Substitutions in a minibinder against an ABC transporter permease

The starting design was an 88-residue minibinder that laid its beta sheet across several strands and a loop of its target, an ABC transporter permease from Bacillaceae (the sequence may represent one domain). All structures and binding effects described here came from computation, not from experiment.

Target sequence: MGIRKECKCKSSAFRAVNTATSIPFPVANTFGRVLFSNEQFDLANEYNPATSTFVAKTAGIYFFTSAIIFRPNNLNVDYEVQLQFTVNGSAPDVEVDYTGFNAAIFNVVEVNDILRLNAGDRVEVIALSTTPGSILADSRVRFAGARFPSPTA

Starting binder sequence: MKFKDLRIEFHNGLANYFKDKKGNYIKLLIDDDTLYVLISNPDNKEEAKEIAKEIIKEYGLTSYFLAYRDKDGEFKIIFLTKEELFKQ

The two are predicted to dock like this:
Amino acid sequence: MGIRKECKCKSSAFRAVNTATSIPFPVANTFGRVLFSNEQFDLANEYNPATSTFVAKTAGIYFFTSAIIFRPNNLNVDYEVQLQFTVNGSAPDVEVDYTGFNAAIFNVVEVNDILRLNAGDRVEVIALSTTPGSILADSRVRFAGARFPSPTA
Amino acid sequence: MKFKDLRIEFHNGLANYFKDKKGNYIKLLIDDDTLYVLISNPDNKEEAKEIAKEIIKEYGLTSYFLAYRDKDGEFKIIFLTKEELFKQ
């Protein structure tokens, strides 16, 4: 209610999903972009749904989350799926996060991260599977994020 | 795994990613005088607070953010000053 909490114009948050088209991953052990073309909201106009790219307008500490549903072509092999963020096309400062399980009809993989970004930094999502398959078109396939508030006591 | 048993080292403000056998993880970042903590499992919230206390003391930090997704899938961010964290 104080003055320092009145400026919502500096909020940064977005959410996008993939509901239109499955994304093929036909070659095992090869990273590919994950696309989220259905933008649900974008408070600071930082997300481009045509390229599925978040570009920070303000330097800060950001939270990101992404999830995919992977369906392998062959359900009779064990496999793993990796899902990670890139900053400016590479992941030099971010550990690869993934979750996966074998023999399931669906392999739900989620990654969450905190990243220090400069204005103009580009954040995207890539995935890799050890077996060929596809990422489903489903509203649970998502990419979202927000900037942490400034720390003030 | 217990996060308190891990050797945590920061490089350019970002600490190592730590994951247990169940896939639970903790991520840590220091920016200026603030510690940012992300956990994958809300059941680790109290352990994350104890780790944060140690890091805040070691690095002379003043405040702490904790981020996690609760059991209903809702994302939560908790902010505490050093004083609030140590009072509990």

The binder's Leu29, Tyr36 and Leu38 covered a hydrophobic surface formed by target Ile61, Phe63 and Ile114, while its Phe65, Ala67, Ile77 and Phe79 gathered around the target loop bearing Phe148 and Pro151. Salt bridges joined binder Lys27, Asp31 and Arg69 to target Asp113, Arg116 and Glu110, respectively. Each variant was made from, and compared with, the best design at that point, called the parent sequence.

Carrying F65L, the binder formed a predicted interaction with the target that was weaker than that of the parent sequence. On the binder's fourth strand, Phe65 had rested against target Phe148, Pro149 and Pro151, and leucine reached the same residues. Aromatic rings pair well with prolines and with other aromatics, so the smaller leucine probably covered this loop less fully. Phe65 was kept.

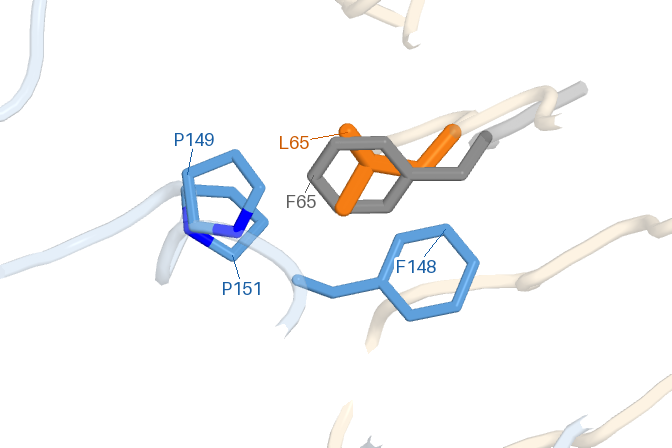
F65L beside target Phe148, Pro149 and Pro151, with the old side chain in gray, the new one in orange and the target's residues in blue. Here and below, any dashes link polar atoms that lie close in one sampled model; the text counts only contacts that most of the models share.

In the A67I variant, predicted recognition of the target was improved over the parent sequence. Ala67, also on the fourth strand, had touched only target Phe148, whereas isoleucine reached target Phe63 as well. The larger hydrophobic side chain likely filled space between the rings, outweighing a lost contact between binder Phe65 and target Pro151. A67I was carried forward.

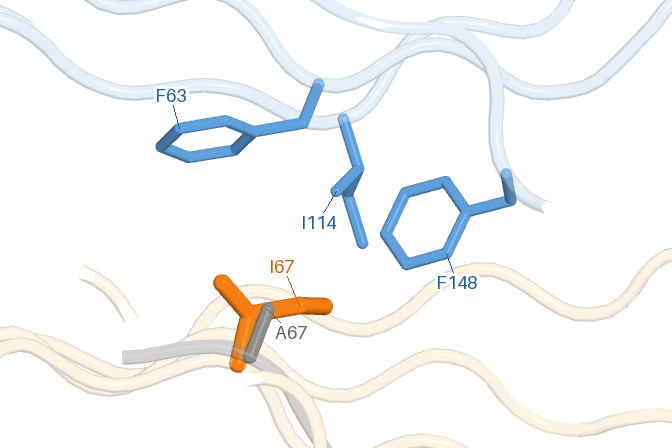
A67I with target Phe63, Ile114 and Phe148.

The L29I variant's affinity for the target was estimated to be higher than that of the parent sequence. On the second strand, Leu29 had met target Ile114, Leu115 and Arg116; isoleucine exchanged Arg116 for Ile61. Binder Lys27 also moved its hydrogen bond from the backbone of target Asn112 to that of Ile114, and binder Phe65 regained target Pro151, though binder Leu38 lost target Phe63. A beta-branched side chain may have suited both the strand and its more hydrophobic partners. L29I joined A67I in the parent sequence.

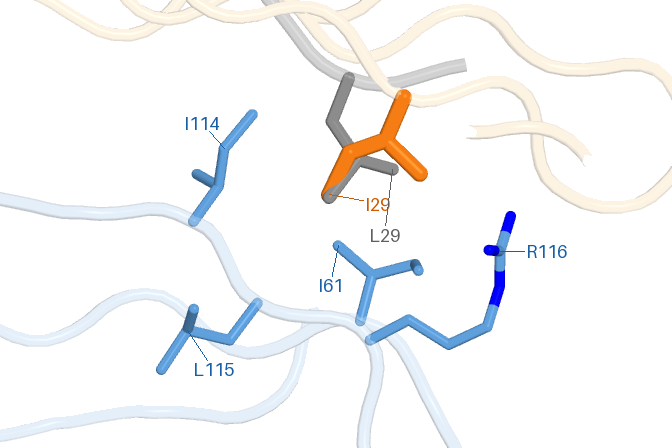
L29I among target Ile61, Ile114, Leu115 and Arg116.

With I67R, modelled binding showed a large regression from the parent sequence. Ile67 had lain against target Phe63 and Phe148, but with arginine the binder could not be placed reliably on the target, so its new contacts were unknown. Forcing a charge into this hydrophobic spot was the likely cause. Ile67 stayed.

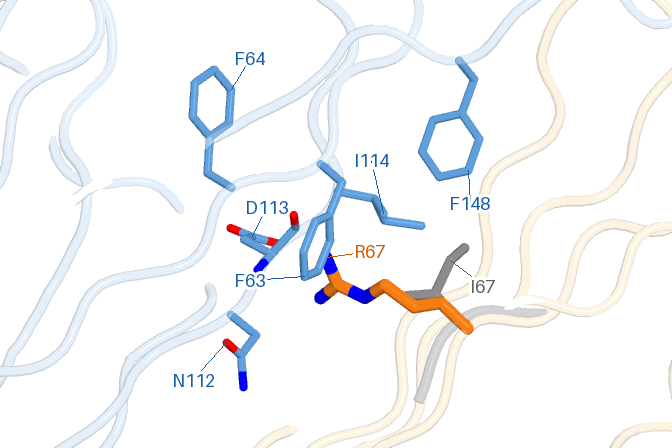
I67R, laid onto the earlier design's pose, near target Phe63, Ile114 and Phe148.

When the binder took on I77E, the result was a large loss of predicted binding. Ile77, on the fifth strand, had leaned on target Phe148, and glutamate still did. The contact survived but its chemistry changed: a carboxylate presumably paid for shedding water beside a ring that offered no compensating charge. The substitution was dropped.

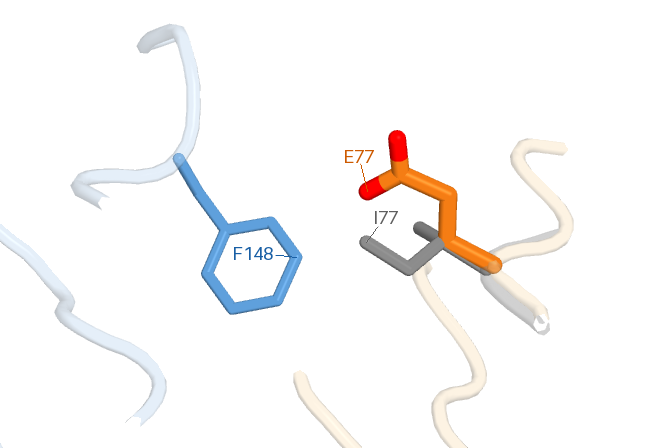
I77E next to target Phe148.

Carrying I30E, the binder was predicted to interact far more weakly than the parent sequence did. Ile30, on the second strand, had hydrogen-bonded to target Arg116 through its backbone, and glutamate preserved that bond. Binder Asn12 lost its own backbone bond to Arg116, and binder Tyr25 gained contact with target Val96, but these shifts did not readily explain so large a decline. Ile30 was retained.

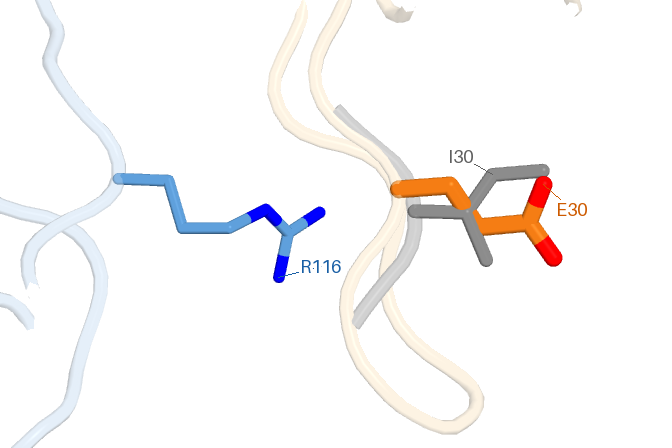
I30E beside target Arg116.

In the Y36F variant, computed recognition of the target was poorer than in the parent sequence. Either ring at this third-strand position sat against target Ile61 and Phe148, although the variant lacked the backbone bond from binder Asn12 to target Arg116. The tyrosine hydroxyl had no evident partner on the target, so it may have helped through water or within the binder. Tyr36 remained.

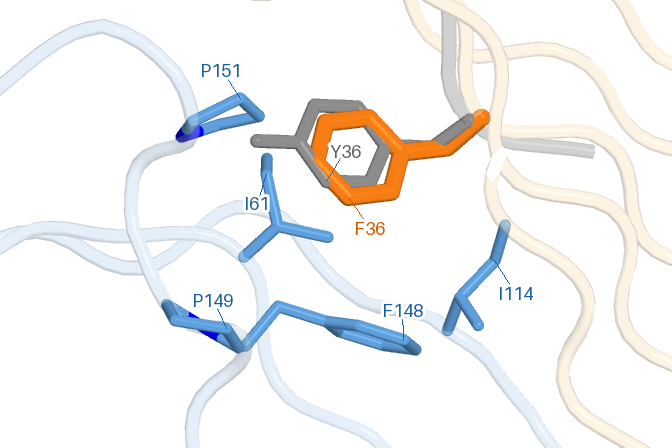
Y36F with target Ile61, Ile114, Phe148, Pro149 and Pro151.

The R69Y variant's affinity was estimated to be lower than that of the parent sequence. Arg69, on the fourth strand, had formed a salt bridge with target Glu110 while lying near the like charge of target Arg142. Tyrosine instead touched target Asn112, which binder Phe75 ceased to contact. The salt bridge was apparently worth more than any relief from repulsion, and tyrosine was not adopted.

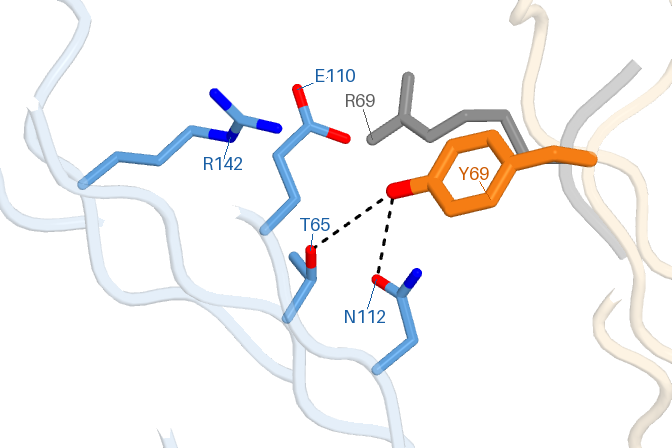
R69Y among target Thr65, Glu110, Asn112 and Arg142.

For I30K, the prediction was a steep regression from the parent sequence. The backbone bond to target Arg116 persisted and no other contact changed, so the interface gave no explanation. Since both charges fared badly here, the hydrophobic Ile30 side chain may have supported the binder's own fold. It was again kept.

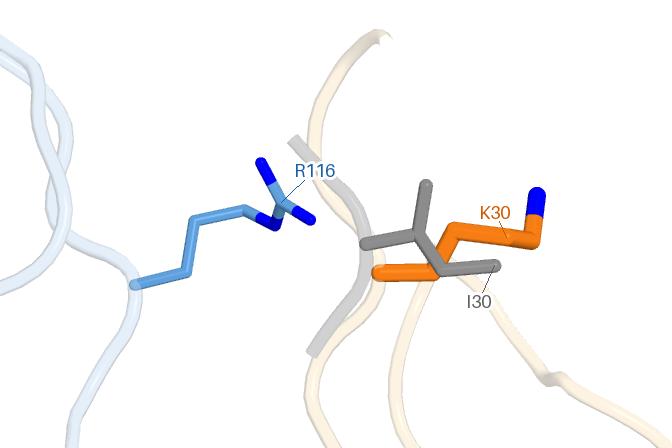
I30K beside target Arg116.

Giving the binder L38F led to a loss of modelled binding. On the third strand, Leu38 had contacted target Asp113 and Ile114. Phenylalanine kept Ile114 and traded Asp113 for target Phe63 and Asn112, while binder Asn12 lost its backbone bond to target Arg116. The ring found new neighbors but was perhaps too bulky to let the sheet settle, and it was set aside.

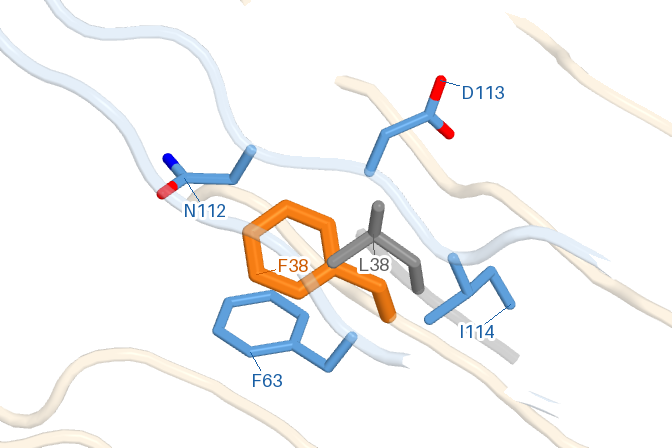
L38F with target Phe63, Asn112, Asp113 and Ile114.

Carrying K27R, the binder formed a predicted interaction that roughly matched that of the parent sequence. Lys27, on the second strand, had made a salt bridge with target Asp113, touched target Ile114 and hydrogen-bonded to its backbone. Arginine gave up the hydrogen bond, kept the other contacts and added target Val94. With the positive charge preserved, gain and loss seemed to balance, and Lys27 stayed.

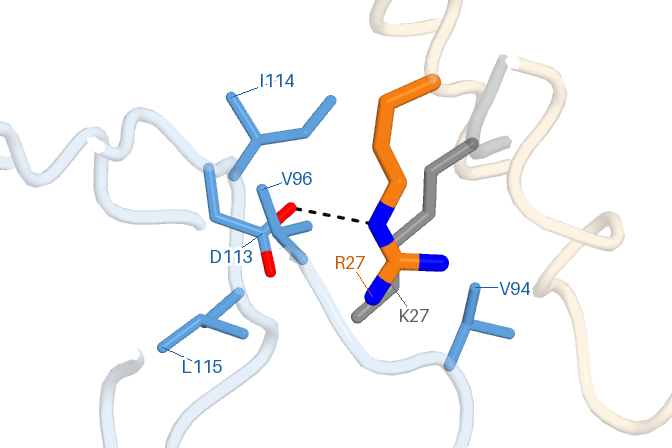
K27R near target Val94, Val96, Asp113, Ile114 and Leu115.

In the K27V variant, recognition of the target was predicted to be far poorer than in the parent sequence. Valine held no lasting contact with the target, forfeiting the salt bridge to Asp113 and the hydrogen bond to Ile114. The binder shifted, and its Asn12 and Phe79 parted from target Arg116 and Pro151, respectively. Taken with K27R, this suggested that a long, positive side chain here anchored the pose. Valine was rejected.

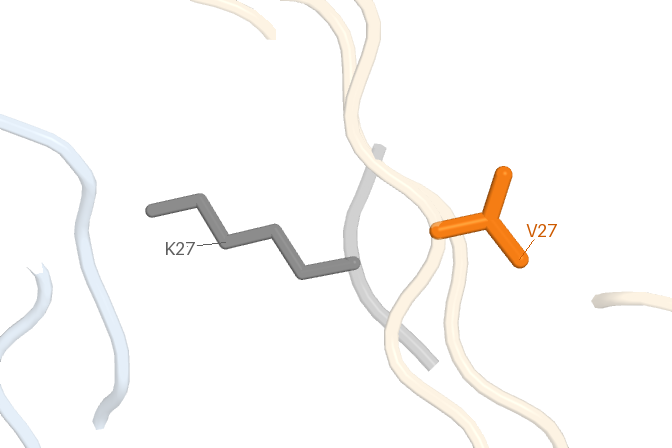
K27V, with the old binder laid onto the new pose and no target residue near enough to be drawn.

The L38A variant's affinity was estimated to be much lower than that of the parent sequence. Alanine still reached target Ile114 but not Asp113, and a backbone bond to target Arg116 passed from binder Asn12 to Gly13. Removing most of the leucine side chain probably left a cavity in the interface. Leu38 was kept.

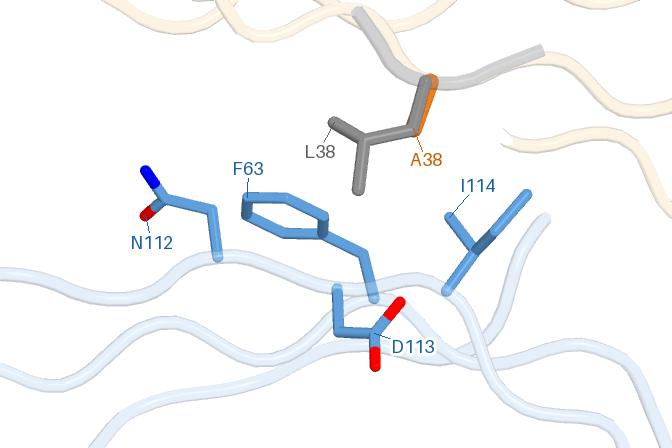
L38A with target Phe63, Asn112, Asp113 and Ile114.

With L38W, computed binding regressed from that of the parent sequence. Like phenylalanine, tryptophan met target Phe63, Asn112 and Ile114 and gave up Asp113. With both rings and alanine falling short, the site appeared to prefer a side chain of intermediate size. The parent sequence was unchanged.

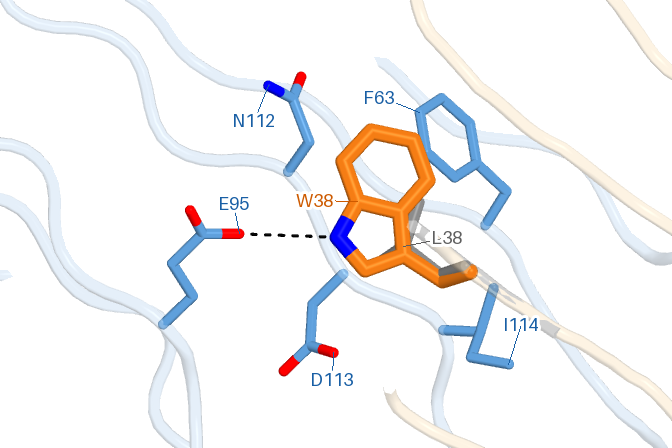
L38W among target Phe63, Glu95, Asn112, Asp113 and Ile114.

When the binder took on R69K, the result was an improvement in predicted binding. Lysine kept the salt bridge to target Glu110 and remained near target Arg142, so the contacts alone did not account for the gain. Its compact charged group may have fitted this mixed-charge site better than arginine's broad one, while supplying the charge that tyrosine lacked. R69K was carried forward.

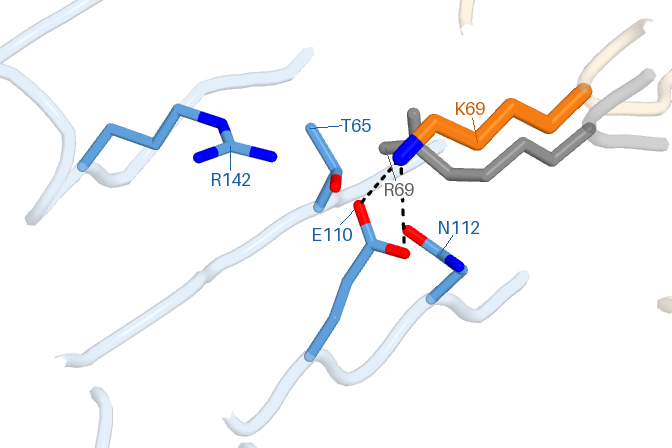
R69K among target Thr65, Glu110, Asn112 and Arg142.

Carrying L38M, the binder was expected to hold the target more weakly than the parent sequence did. In this parent, Leu38 touched target Asn112, Asp113 and Ile114, as did methionine, but in the variant binder Ile29 lost target Ile61 and binder Ser63 lost target Pro151. Similar size seemed insufficient; leucine's branched, less flexible shape may have seated the sheet better. Leu38 remained.

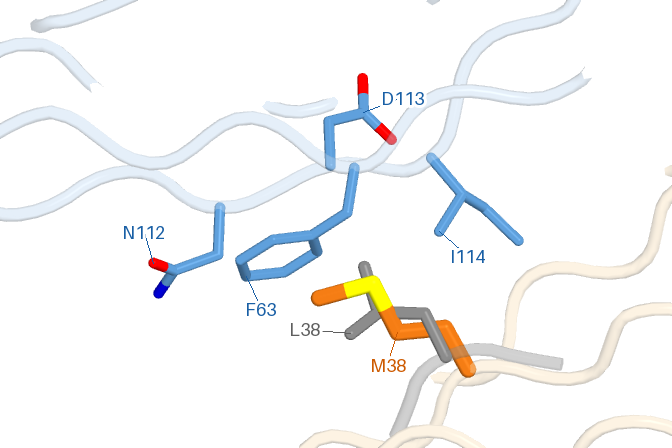
L38M with target Phe63, Asn112, Asp113 and Ile114.

In the I29A variant, modelled recognition of the target was much poorer than in the parent sequence. Ile29 had spanned target Ile61, Ile114 and Leu115, whereas alanine reached only Ile61. Binder Lys27 also lost its bond to the backbone of target Ile114, and binder Phe75 left target Thr65. Hydrophobic bulk here likely both covered the target and steadied other contacts, and Ile29 was retained.

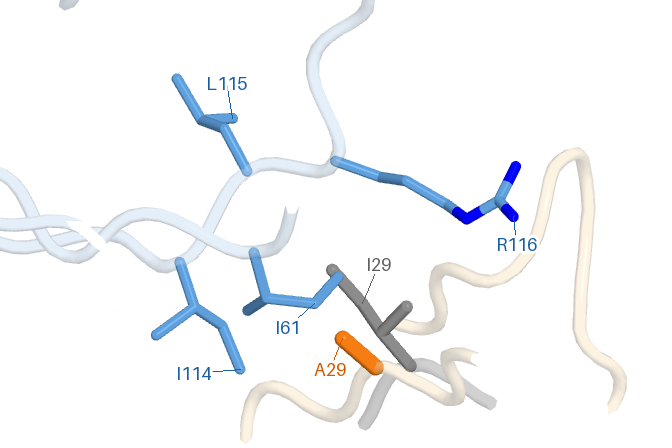
I29A among target Ile61, Ile114, Leu115 and Arg116.

The A15H variant's affinity was estimated to fall below that of the parent sequence. Ala15, in a binder loop, had made no persistent contact with the target, and histidine only grazed target Asp93. So faint a contact did not explain the decline, though the loop may have accommodated a small residue more easily. Ala15 stayed.

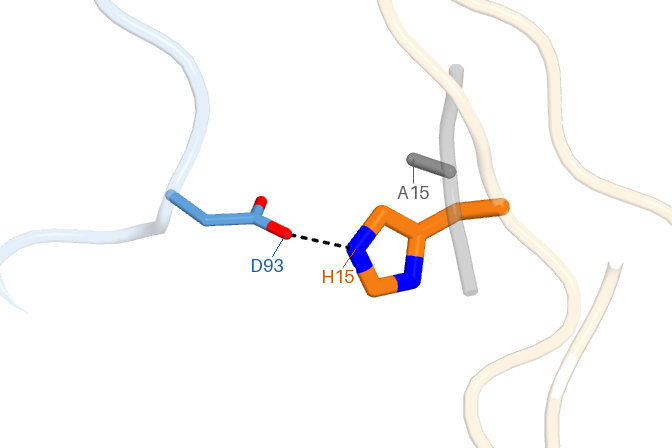
A15H near target Asp93.

The best design overall was L29I+A67I+R69K. It was predicted to bind far better than the starting design, and its interface was modelled with confidence.

Final binder sequence: MKFKDLRIEFHNGLANYFKDKKGNYIKLIIDDDTLYVLISNPDNKEEAKEIAKEIIKEYGLTSYFLIYKDKDGEFKIIFLTKEELFKQ

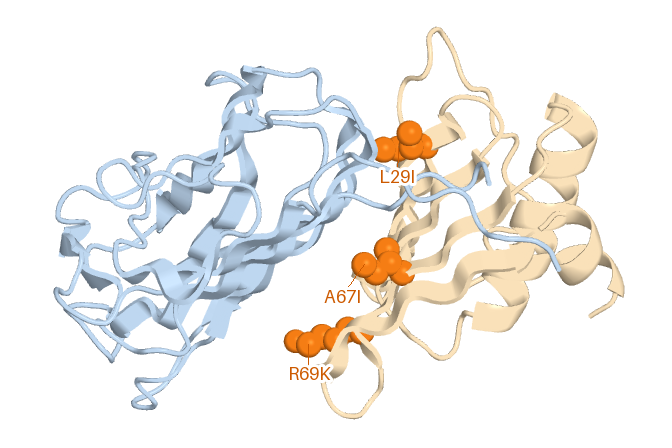
The whole final complex, with the target in pale blue, the binder in pale orange and the side chains of L29I+A67I+R69K as orange spheres.

Against this target, the predictions favored a sheet with closely fitted, branched hydrophobic side chains: isoleucine at binder position 29 against target Ile61, Ile114 and Leu115, leucine at 38 against target Asn112 through Ile114, and isoleucine at 67 against target Phe63 and Phe148. Around target Phe148 and its loop, they preferred binder Tyr36, Phe65 and Ile77 to the alternatives tried. They also favored positive charges facing the target's acids, with lysine or arginine at binder position 27 for Asp113 and preferably lysine at 69 for Glu110. Target Arg116 was held by binder backbone hydrogen bonds and by binder Asp31, which was never varied.

The predictions weighed most heavily against placing charge at binder positions 30, 67 or 77, shrinking 29 or 38 to alanine, and removing the long, positive side chain at 27. They also disfavored rings or methionine at 38, tyrosine at 69 and histidine at 15. Touching the same target residues was often not enough, and the favored side chains appeared to match their surroundings in size, shape and polarity.